Biochemist: How does a nanobody grip a site where small hydrophobic patches lie among charges of both signs? Our target is a bacterial lactoylglutathione lyase, possibly just one domain of it.

Target sequence: MIHHVSVGTNDVDRARAFYDPLMALLGYRNVRDYPHSLDYGVTDVVFCVETPVNGERASAGNGVHICFEAADRETVREFYRLALKLGGTDEGAPGTRPNYDAHYYGAFVRDPDGNKIEAVTFVAK

Starting nanobody: DVQLVESGGGLVQPGGSLRLSCAASESLSKYLVMAWYRQGPGEQRELVAVILKDGLAFYADSVKGRFTISRDNAKNMVYLLMSNLRPEDTAVYYCNRGSRPPWGQGTQVTVSS

In silico complex, binder last:
Amino acid sequence: MIHHVSVGTNDVDRARAFYDPLMALLGYRNVRDYPHSLDYGVTDVVFCVETPVNGERASAGNGVHICFEAADRETVREFYRLALKLGGTDEGAPGTRPNYDAHYYGAFVRDPDGNKIEAVTFVAK
Amino acid sequence: DVQLVESGGGLVQPGGSLRLSCAASESLSKYLVMAWYRQGPGEQRELVAVILKDGLAFYADSVKGRFTISRDNAKNMVYLLMSNLRPEDTAVYYCNRGSRPPWGQGTQVTVSS
């Protein structure tokens, strides 16, 4: 099991504006008060956003994405709508994808640094 | 760095209302997100409400329908109107532009019968 995932940002303040509301919608909070990183979880950190340690510009890996569980289909729709308003870009509108799973309902966006993220539920409603 | 000063807290009975204010030392127009957070006794700080530049607002489930966030660009103010207050709303309330340390002093809200 993966303990946590980290993605990079070139602007931590812009990333805060994007991720704080989205993570709260998904049931997470920023569990540390660090000025140069975001550390989301319920109790332990599970998803981080930070500037690269080596000082070089952050980039998104081609073919990489991070998928978050959502409580229901309405949360997936809210995730998508809110992410676009917060400066994300469209990578796949909320919907079923029967080739994946009969109960799949998910949406894809990129964050302002180009990292691809997904919210998914397998709850039928 | 912008300075944010919270005010308007106090003691109120359950079912009551309060309006919190957040005064900014500079124009808020450059900040996409302004938000209120709260921290109850022995609890971690949690997001309460967010307002974007265009007026779109997002609320934590625990306060949805009872709290209203707003901003006044002419006065560089953010407000949180709290209605139908409950004892579990007792906390120090903080204004911030997205979980960014350092945090201000906050304003205490106490809901007590």

Structural biologist: It has to cover nonpolar surface without stranding those charges. Numbering each chain sequentially, the target's helices offer A17, P21, A24, L25, L82 and L86, mixed with R16, D20, E78, R81 and K85, while a loop adds R29 and D33. All structures and binding outcomes here are computational estimates, and none has been measured.

Biochemist: Each trial changes the parent, the best nanobody so far. What does L52F in CDR2 do?

Structural biologist: Computed binding goes down sharply. L52 rests against the target's K85 and L86, but with phenylalanine no reliable pose emerges. The larger ring may not fit the interface as it stands, so leucine stays.

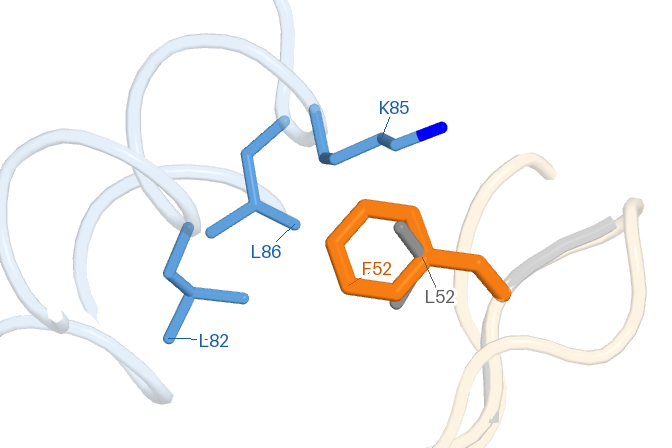
L52F overlaid on the parent's pose near target L82, K85 and L86, with the old side chain gray, the new one orange and target residues blue. Here and below, any dashes link polar atoms that lie close in one sampled model; the text counts only contacts that most of the models share.

Biochemist: And D54A, in the same loop?

Structural biologist: Computed binding falls a long way. D54 forms a salt bridge with the target's K85, which alanine cannot do, and the variant has no dependable placement. That charge pair probably helps anchor CDR2, and we keep it.

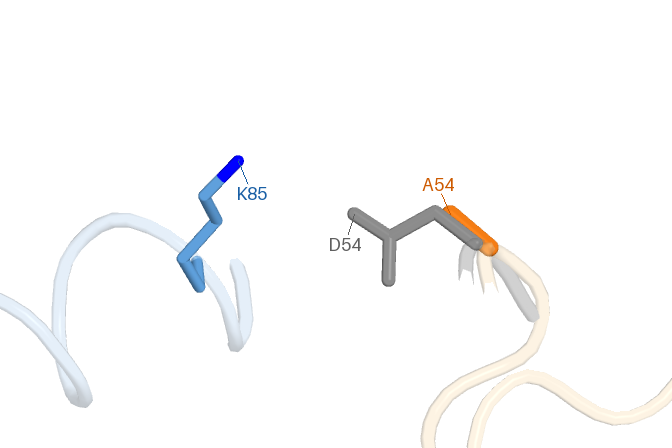
D54A overlaid on the parent's pose beside target K85.

Biochemist: What about nearby L56E?

Structural biologist: Computed binding goes up substantially. Leucine only leans on the target's K85, whereas glutamate keeps that packing and forms salt bridges with R81 and K85. An acid seems well matched to this basic stretch of helix. The nanobody's S99 also gains a hydrogen bond to target N30. This becomes the parent.

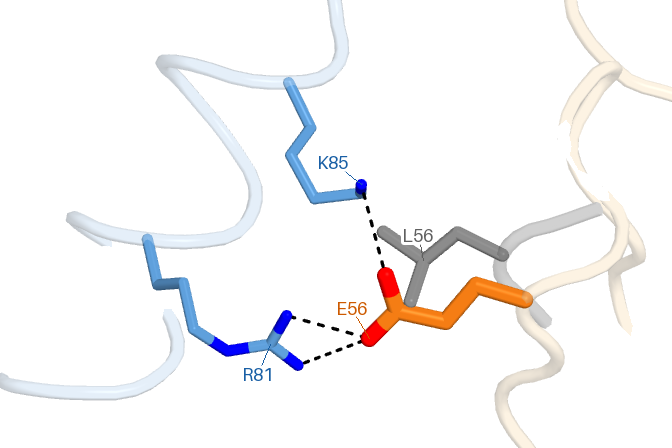
L56E with target R81 and K85.

Biochemist: How does P101G in CDR3 fare?

Structural biologist: It takes computed binding far down, and is discarded. P101 lies against the target's D33, Y34 and P35; with glycine, the pose is uncertain. Removing the ring costs both packing surface and backbone rigidity, and either could matter.

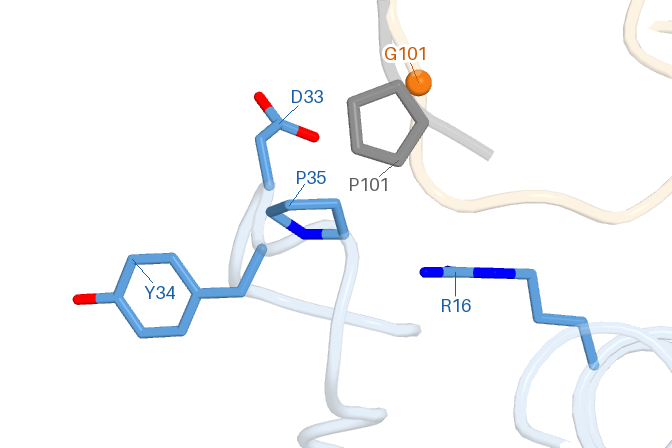
P101G overlaid on the parent's pose near target R16, D33, Y34 and P35.

Biochemist: Suppose we combine L32V, D54E and R100N.

Structural biologist: Computed binding drops steeply, so the parent stands. In the parent, CDR1's L32 touches target L86, D54 pairs with K85, and CDR3's R100 pairs with D13 while lying against the like-charged R16. The variant shortens the leucine, lengthens the acid and removes the positive charge, but it has no trustworthy pose and I cannot assign blame.

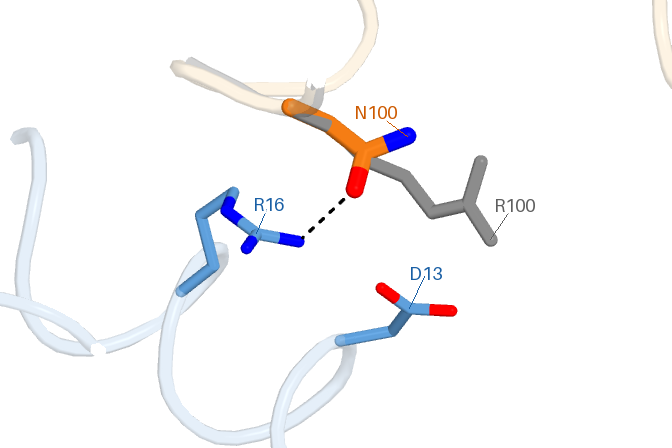
R100N near target D13 and R16.

Biochemist: What happens with L32K alone?

Structural biologist: Computed binding goes down. Lysine retains leucine's packing against target L86 and adds a hydrogen bond to its backbone, while the nanobody's V33 picks up P21. Those contacts don't explain the decline, though partly burying a charge could carry a cost. L32 remains.

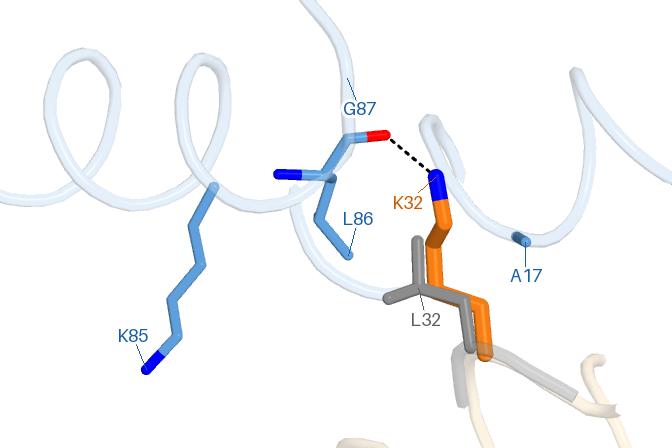
L32K among target A17, K85, L86 and G87.

Biochemist: And L28I in CDR1, together with G98I and R100Y in CDR3?

Structural biologist: Computed binding falls heavily, and the set is rejected. Position 28 has no lasting target contact either way. G98 only grazes target R16 and D20, while isoleucine covers both, plus A17 and P21. Y100 trades arginine's salt bridge with D13 for a backbone hydrogen bond, and rests on R16 and P35.

The nanobody also loses R97's salt bridge to D13, S99's backbone bond to D20 and V33's contact with A17. New packing may not repay those losses, but no single replacement is isolated.

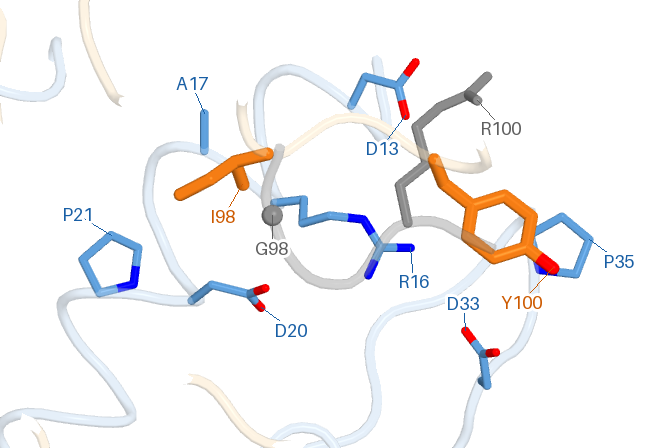
R100Y and G98I with target D13, R16, A17, D20, P21, D33 and P35.

Biochemist: What comes of V33I in CDR1?

Structural biologist: Computed binding goes up, giving a new parent. Both side chains sit against the target's A17, and the only listed change is that the nanobody's E56 stops packing against K85. The extra carbon may fill space better, but the contacts alone don't account for the gain.

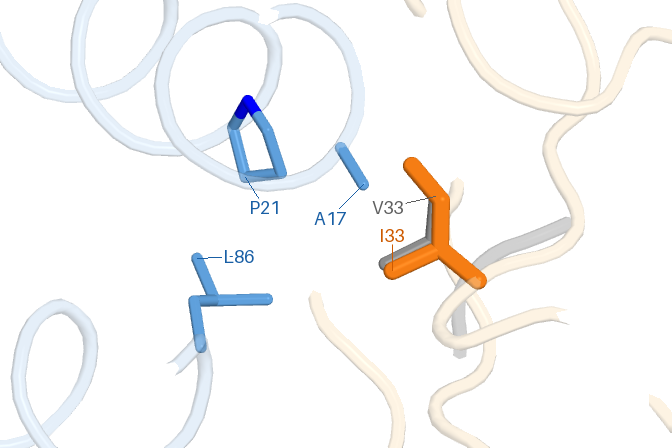
V33I near target A17, P21 and L86.

Biochemist: How about S99G in CDR3?

Structural biologist: Computed binding goes down markedly, so serine stays. S99 hydrogen-bonds to target D20 through both side chain and backbone, and to R16 through its backbone. Glycine keeps only the R16 bond, suggesting that the hydroxyl helps secure this loop. Elsewhere, the nanobody's Q44 moves from target R29 to V31 and R32, while its L32 loses A17 and its L47 loses A24.

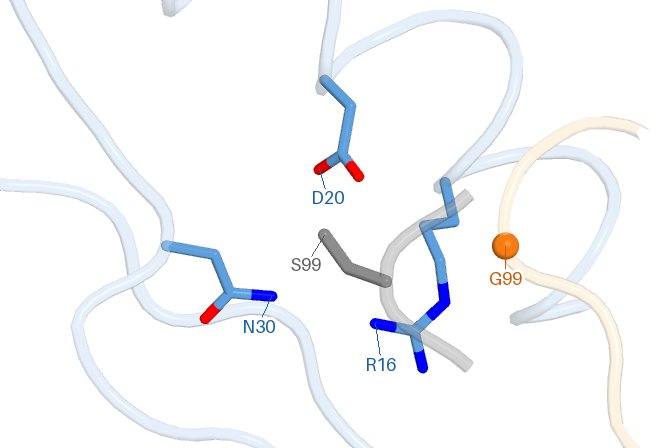
S99G with target R16, D20 and N30.

Biochemist: What does L52F do on this parent?

Structural biologist: Computed binding drops a great deal, and leucine is retained. The pose shifts, with F52 against target R81 instead of K85 and L86. The nanobody's L32 also leaves A17, and its R100 comes off R16. Here the ring seems to displace the binder.

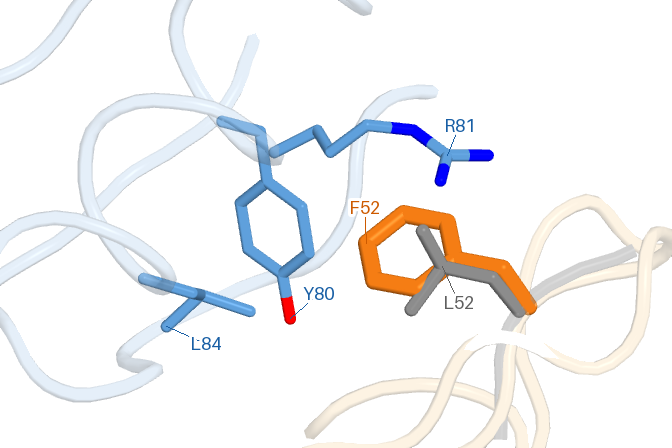
L52F near target Y80, R81 and L84, with the parent overlaid on the new pose.

Biochemist: And G98I by itself?

Structural biologist: Computed binding falls far below the parent's, which we keep. Where glycine skims target R16 and D20, isoleucine presses on A17, D20 and P21. However, the nanobody loses R97's salt bridge to D13, L32's contact with A17 and L52's with L86. In this setting, the added bulk may pry its neighbors away.

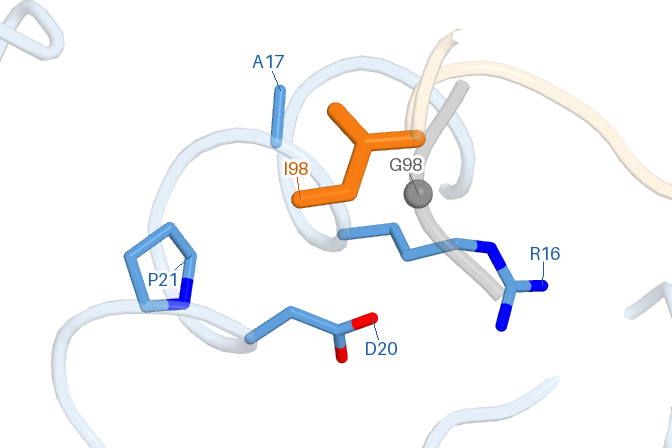
G98I with target R16, A17, D20 and P21.

Biochemist: Is G98R any different?

Structural biologist: Computed binding again goes down sharply, and G98 stays. No convincing pose is found. Arginine could in principle pair with target D20, but it also puts a long, positive side chain near R16, where glycine takes almost no room.

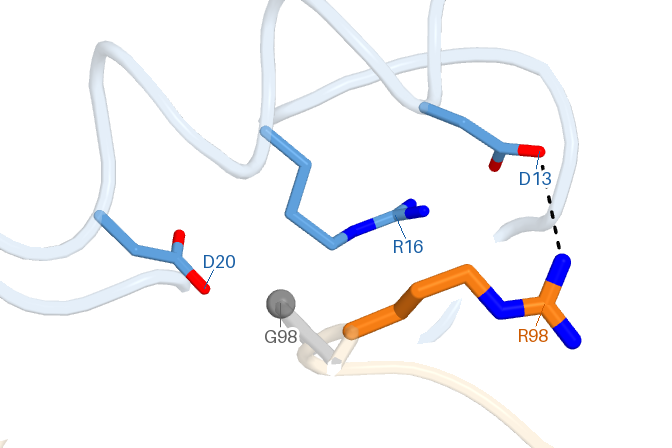
G98R near target D13, R16 and D20.

Biochemist: Take I33L, F58N and P101Y together, one in each CDR.

Structural biologist: Computed binding plunges, leaving the parent unchanged. I33 touches target A17, F58 touches L82, and P101 lies along D33, Y34 and P35. Changed branching, a lost aromatic ring or a lost proline could each disturb that packing. With no credible pose, their effects can't be separated.

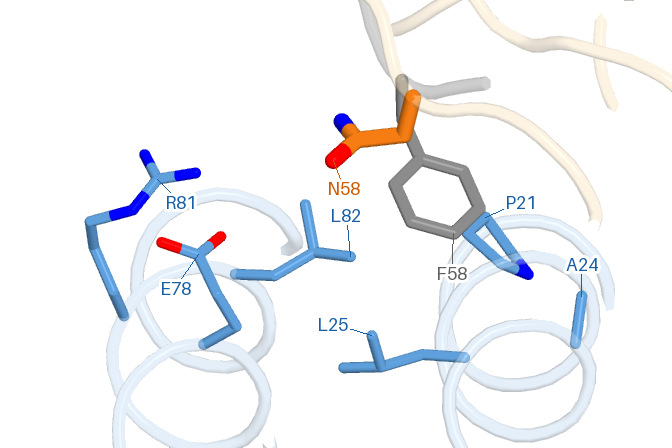
F58N amid target P21, A24, L25, E78, R81 and L82.

Biochemist: What about L32K, L52F and G98I in combination?

Structural biologist: Computed binding goes up, and this becomes the parent, although each replacement lowered it when tried alone. The pose shifts. F52 adds target L82 to leucine's K85 and L86 contacts, and I98 settles on A17. K32 has no steady partner, whereas L32 touched A17 and L86.

The nanobody's Q44 moves from target R29 to R32, its E46 meets R29, and its E56 packs against K85 again. Its I33 leaves A17, and its R45 loses a salt bridge to D33. The new orientation plausibly accommodates both larger hydrophobic side chains, but the credit belongs to the set.

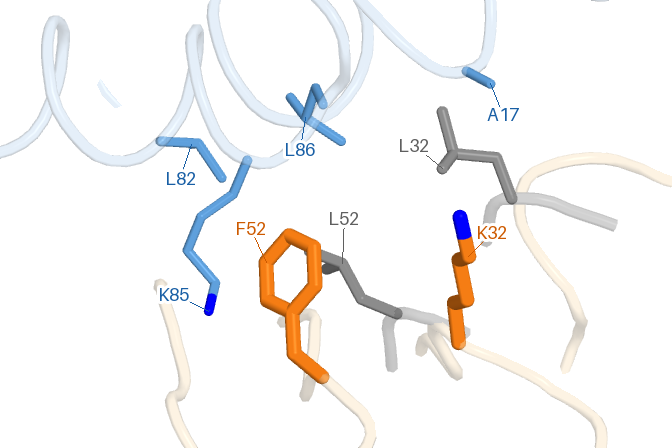
L52F and L32K with target A17, L82, K85 and L86.

Biochemist: What follows from E56Q?

Structural biologist: Computed binding goes down. Glutamine still lies against target K85 but loses the salt bridges to R81 and K85. Since the two side chains are nearly the same size, this points to the charge as the useful feature. Glutamate stays.

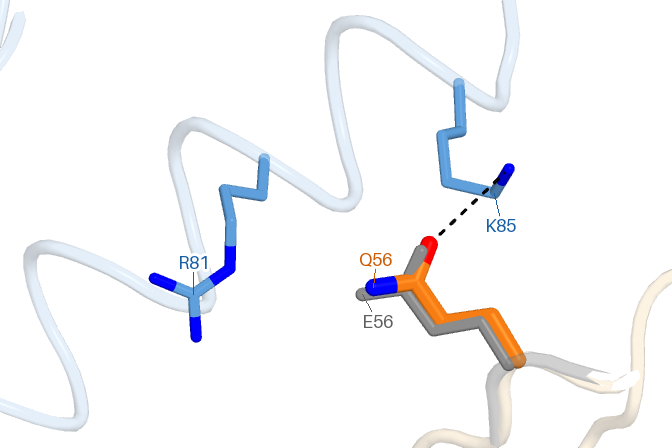
E56Q with target R81 and K85.

Biochemist: And Y59R, at the end of CDR2?

Structural biologist: Computed binding is essentially unchanged, and tyrosine is kept. Y59 just brushes target A24 and L25, and arginine brushes only L25, so this position looks peripheral. New contacts from the nanobody's F58 to target E78 and its D61 to G27 bring no clear benefit.

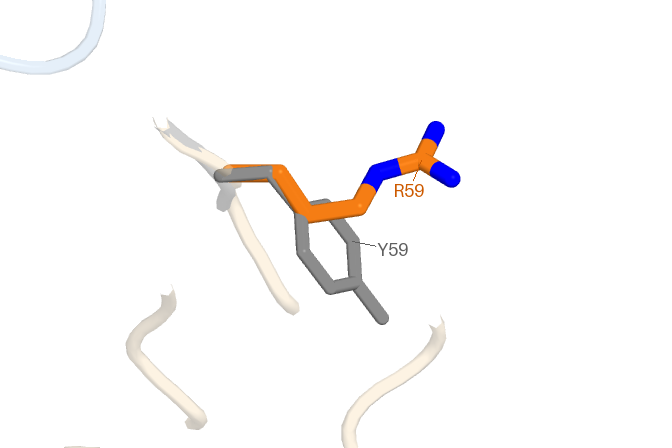
Y59R, with no target residue close enough to draw.

Biochemist: How do V50I, F52M and F58Q fare together in CDR2?

Structural biologist: They send computed binding far down and aren't adopted. V50 covers target P21, while F52 and F58 share L82 and K85, with F52 also reaching L86. The variant has no well-defined pose. Losing both rings may dismantle this patch, though the extra bulk at 50 could contribute.

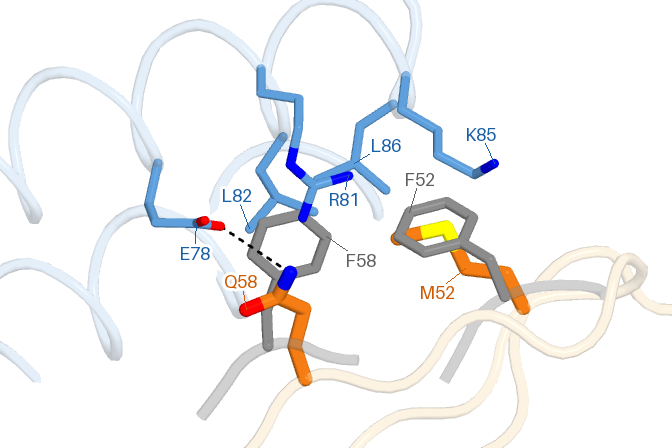
F58Q and F52M near target E78, R81, L82, K85 and L86.

Biochemist: And F58I alone?

Structural biologist: Computed binding declines steeply, so F58 stays. Isoleucine keeps target L82 but loses K85. The nanobody's framework suffers too, as L47 leaves P21 and A24, and E46 leaves R29. Being hydrophobic appears insufficient here; the ring's reach and shape probably help seat the binder.

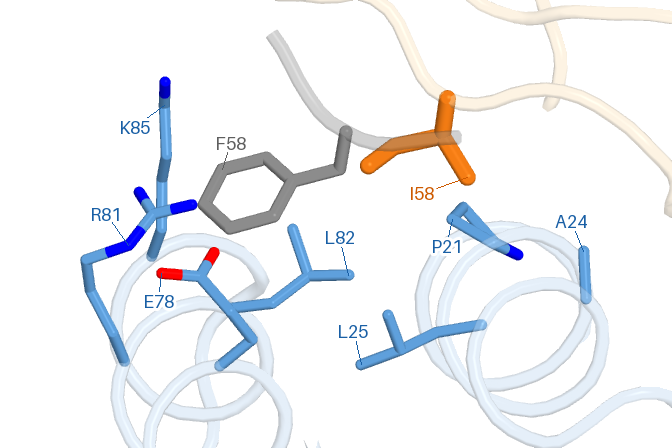
F58I among target P21, A24, L25, E78, R81, L82 and K85.

Biochemist: What about I33P, F52L and F58Y?

Structural biologist: Computed binding goes down by a wide margin, with no reliable pose. In the parent, I33 only grazes target L86, while the two phenylalanines cover L82 and K85. Proline constrains the backbone, leucine offers less surface and tyrosine adds a polar hydroxyl. Any of these might be responsible, and none is kept.

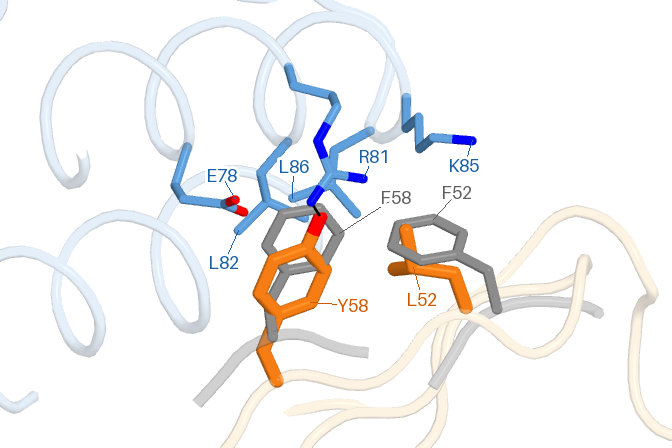
F58Y and F52L near target E78, R81, L82, K85 and L86.

Biochemist: Which design comes out best overall?

Structural biologist: The one carrying L32K, V33I, L52F, L56E and G98I. Its computed binding is far above the start's, and its interface is predicted with confidence.

Final nanobody: DVQLVESGGGLVQPGGSLRLSCAASESLSKYKIMAWYRQGPGEQRELVAVIFKDGEAFYADSVKGRFTISRDNAKNMVYLLMSNLRPEDTAVYYCNRISRPPWGQGTQVTVSS

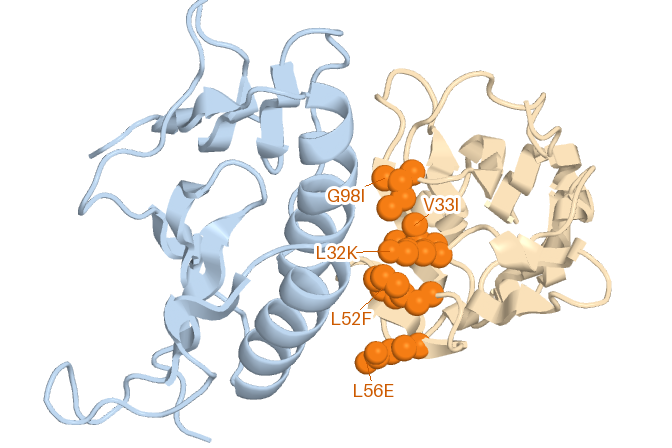
The final complex, with the target pale blue, the nanobody pale orange and side chains that differ from the start as orange spheres.

Biochemist: So what does this target want from a binder?

Structural biologist: The predictions favor acids at nanobody positions 54 and 56, facing the target's K85 and R81, beside a phenylalanine at 58 that covers L82 and K85. Phenylalanine at 52 and isoleucine at 98 extend the packing to target L86 and A17, but are favored only in combination, along with K32.

Around that core, the model places the nanobody's nonpolar L47, V50 and A60 over the target's P21 and A24 patch. Its Y37 hydrogen-bonds to D20, and its E43 and K64 pair with R29 and E78, though none of these is tested individually. In the earlier pose, the predictions also favor isoleucine at 33, serine at 99 and proline at 101.

They argue against neutralizing the CDR2 acids, giving up the ring at 58, putting glycine at 99 or 101, or adding bulk at 52 or 98 in isolation.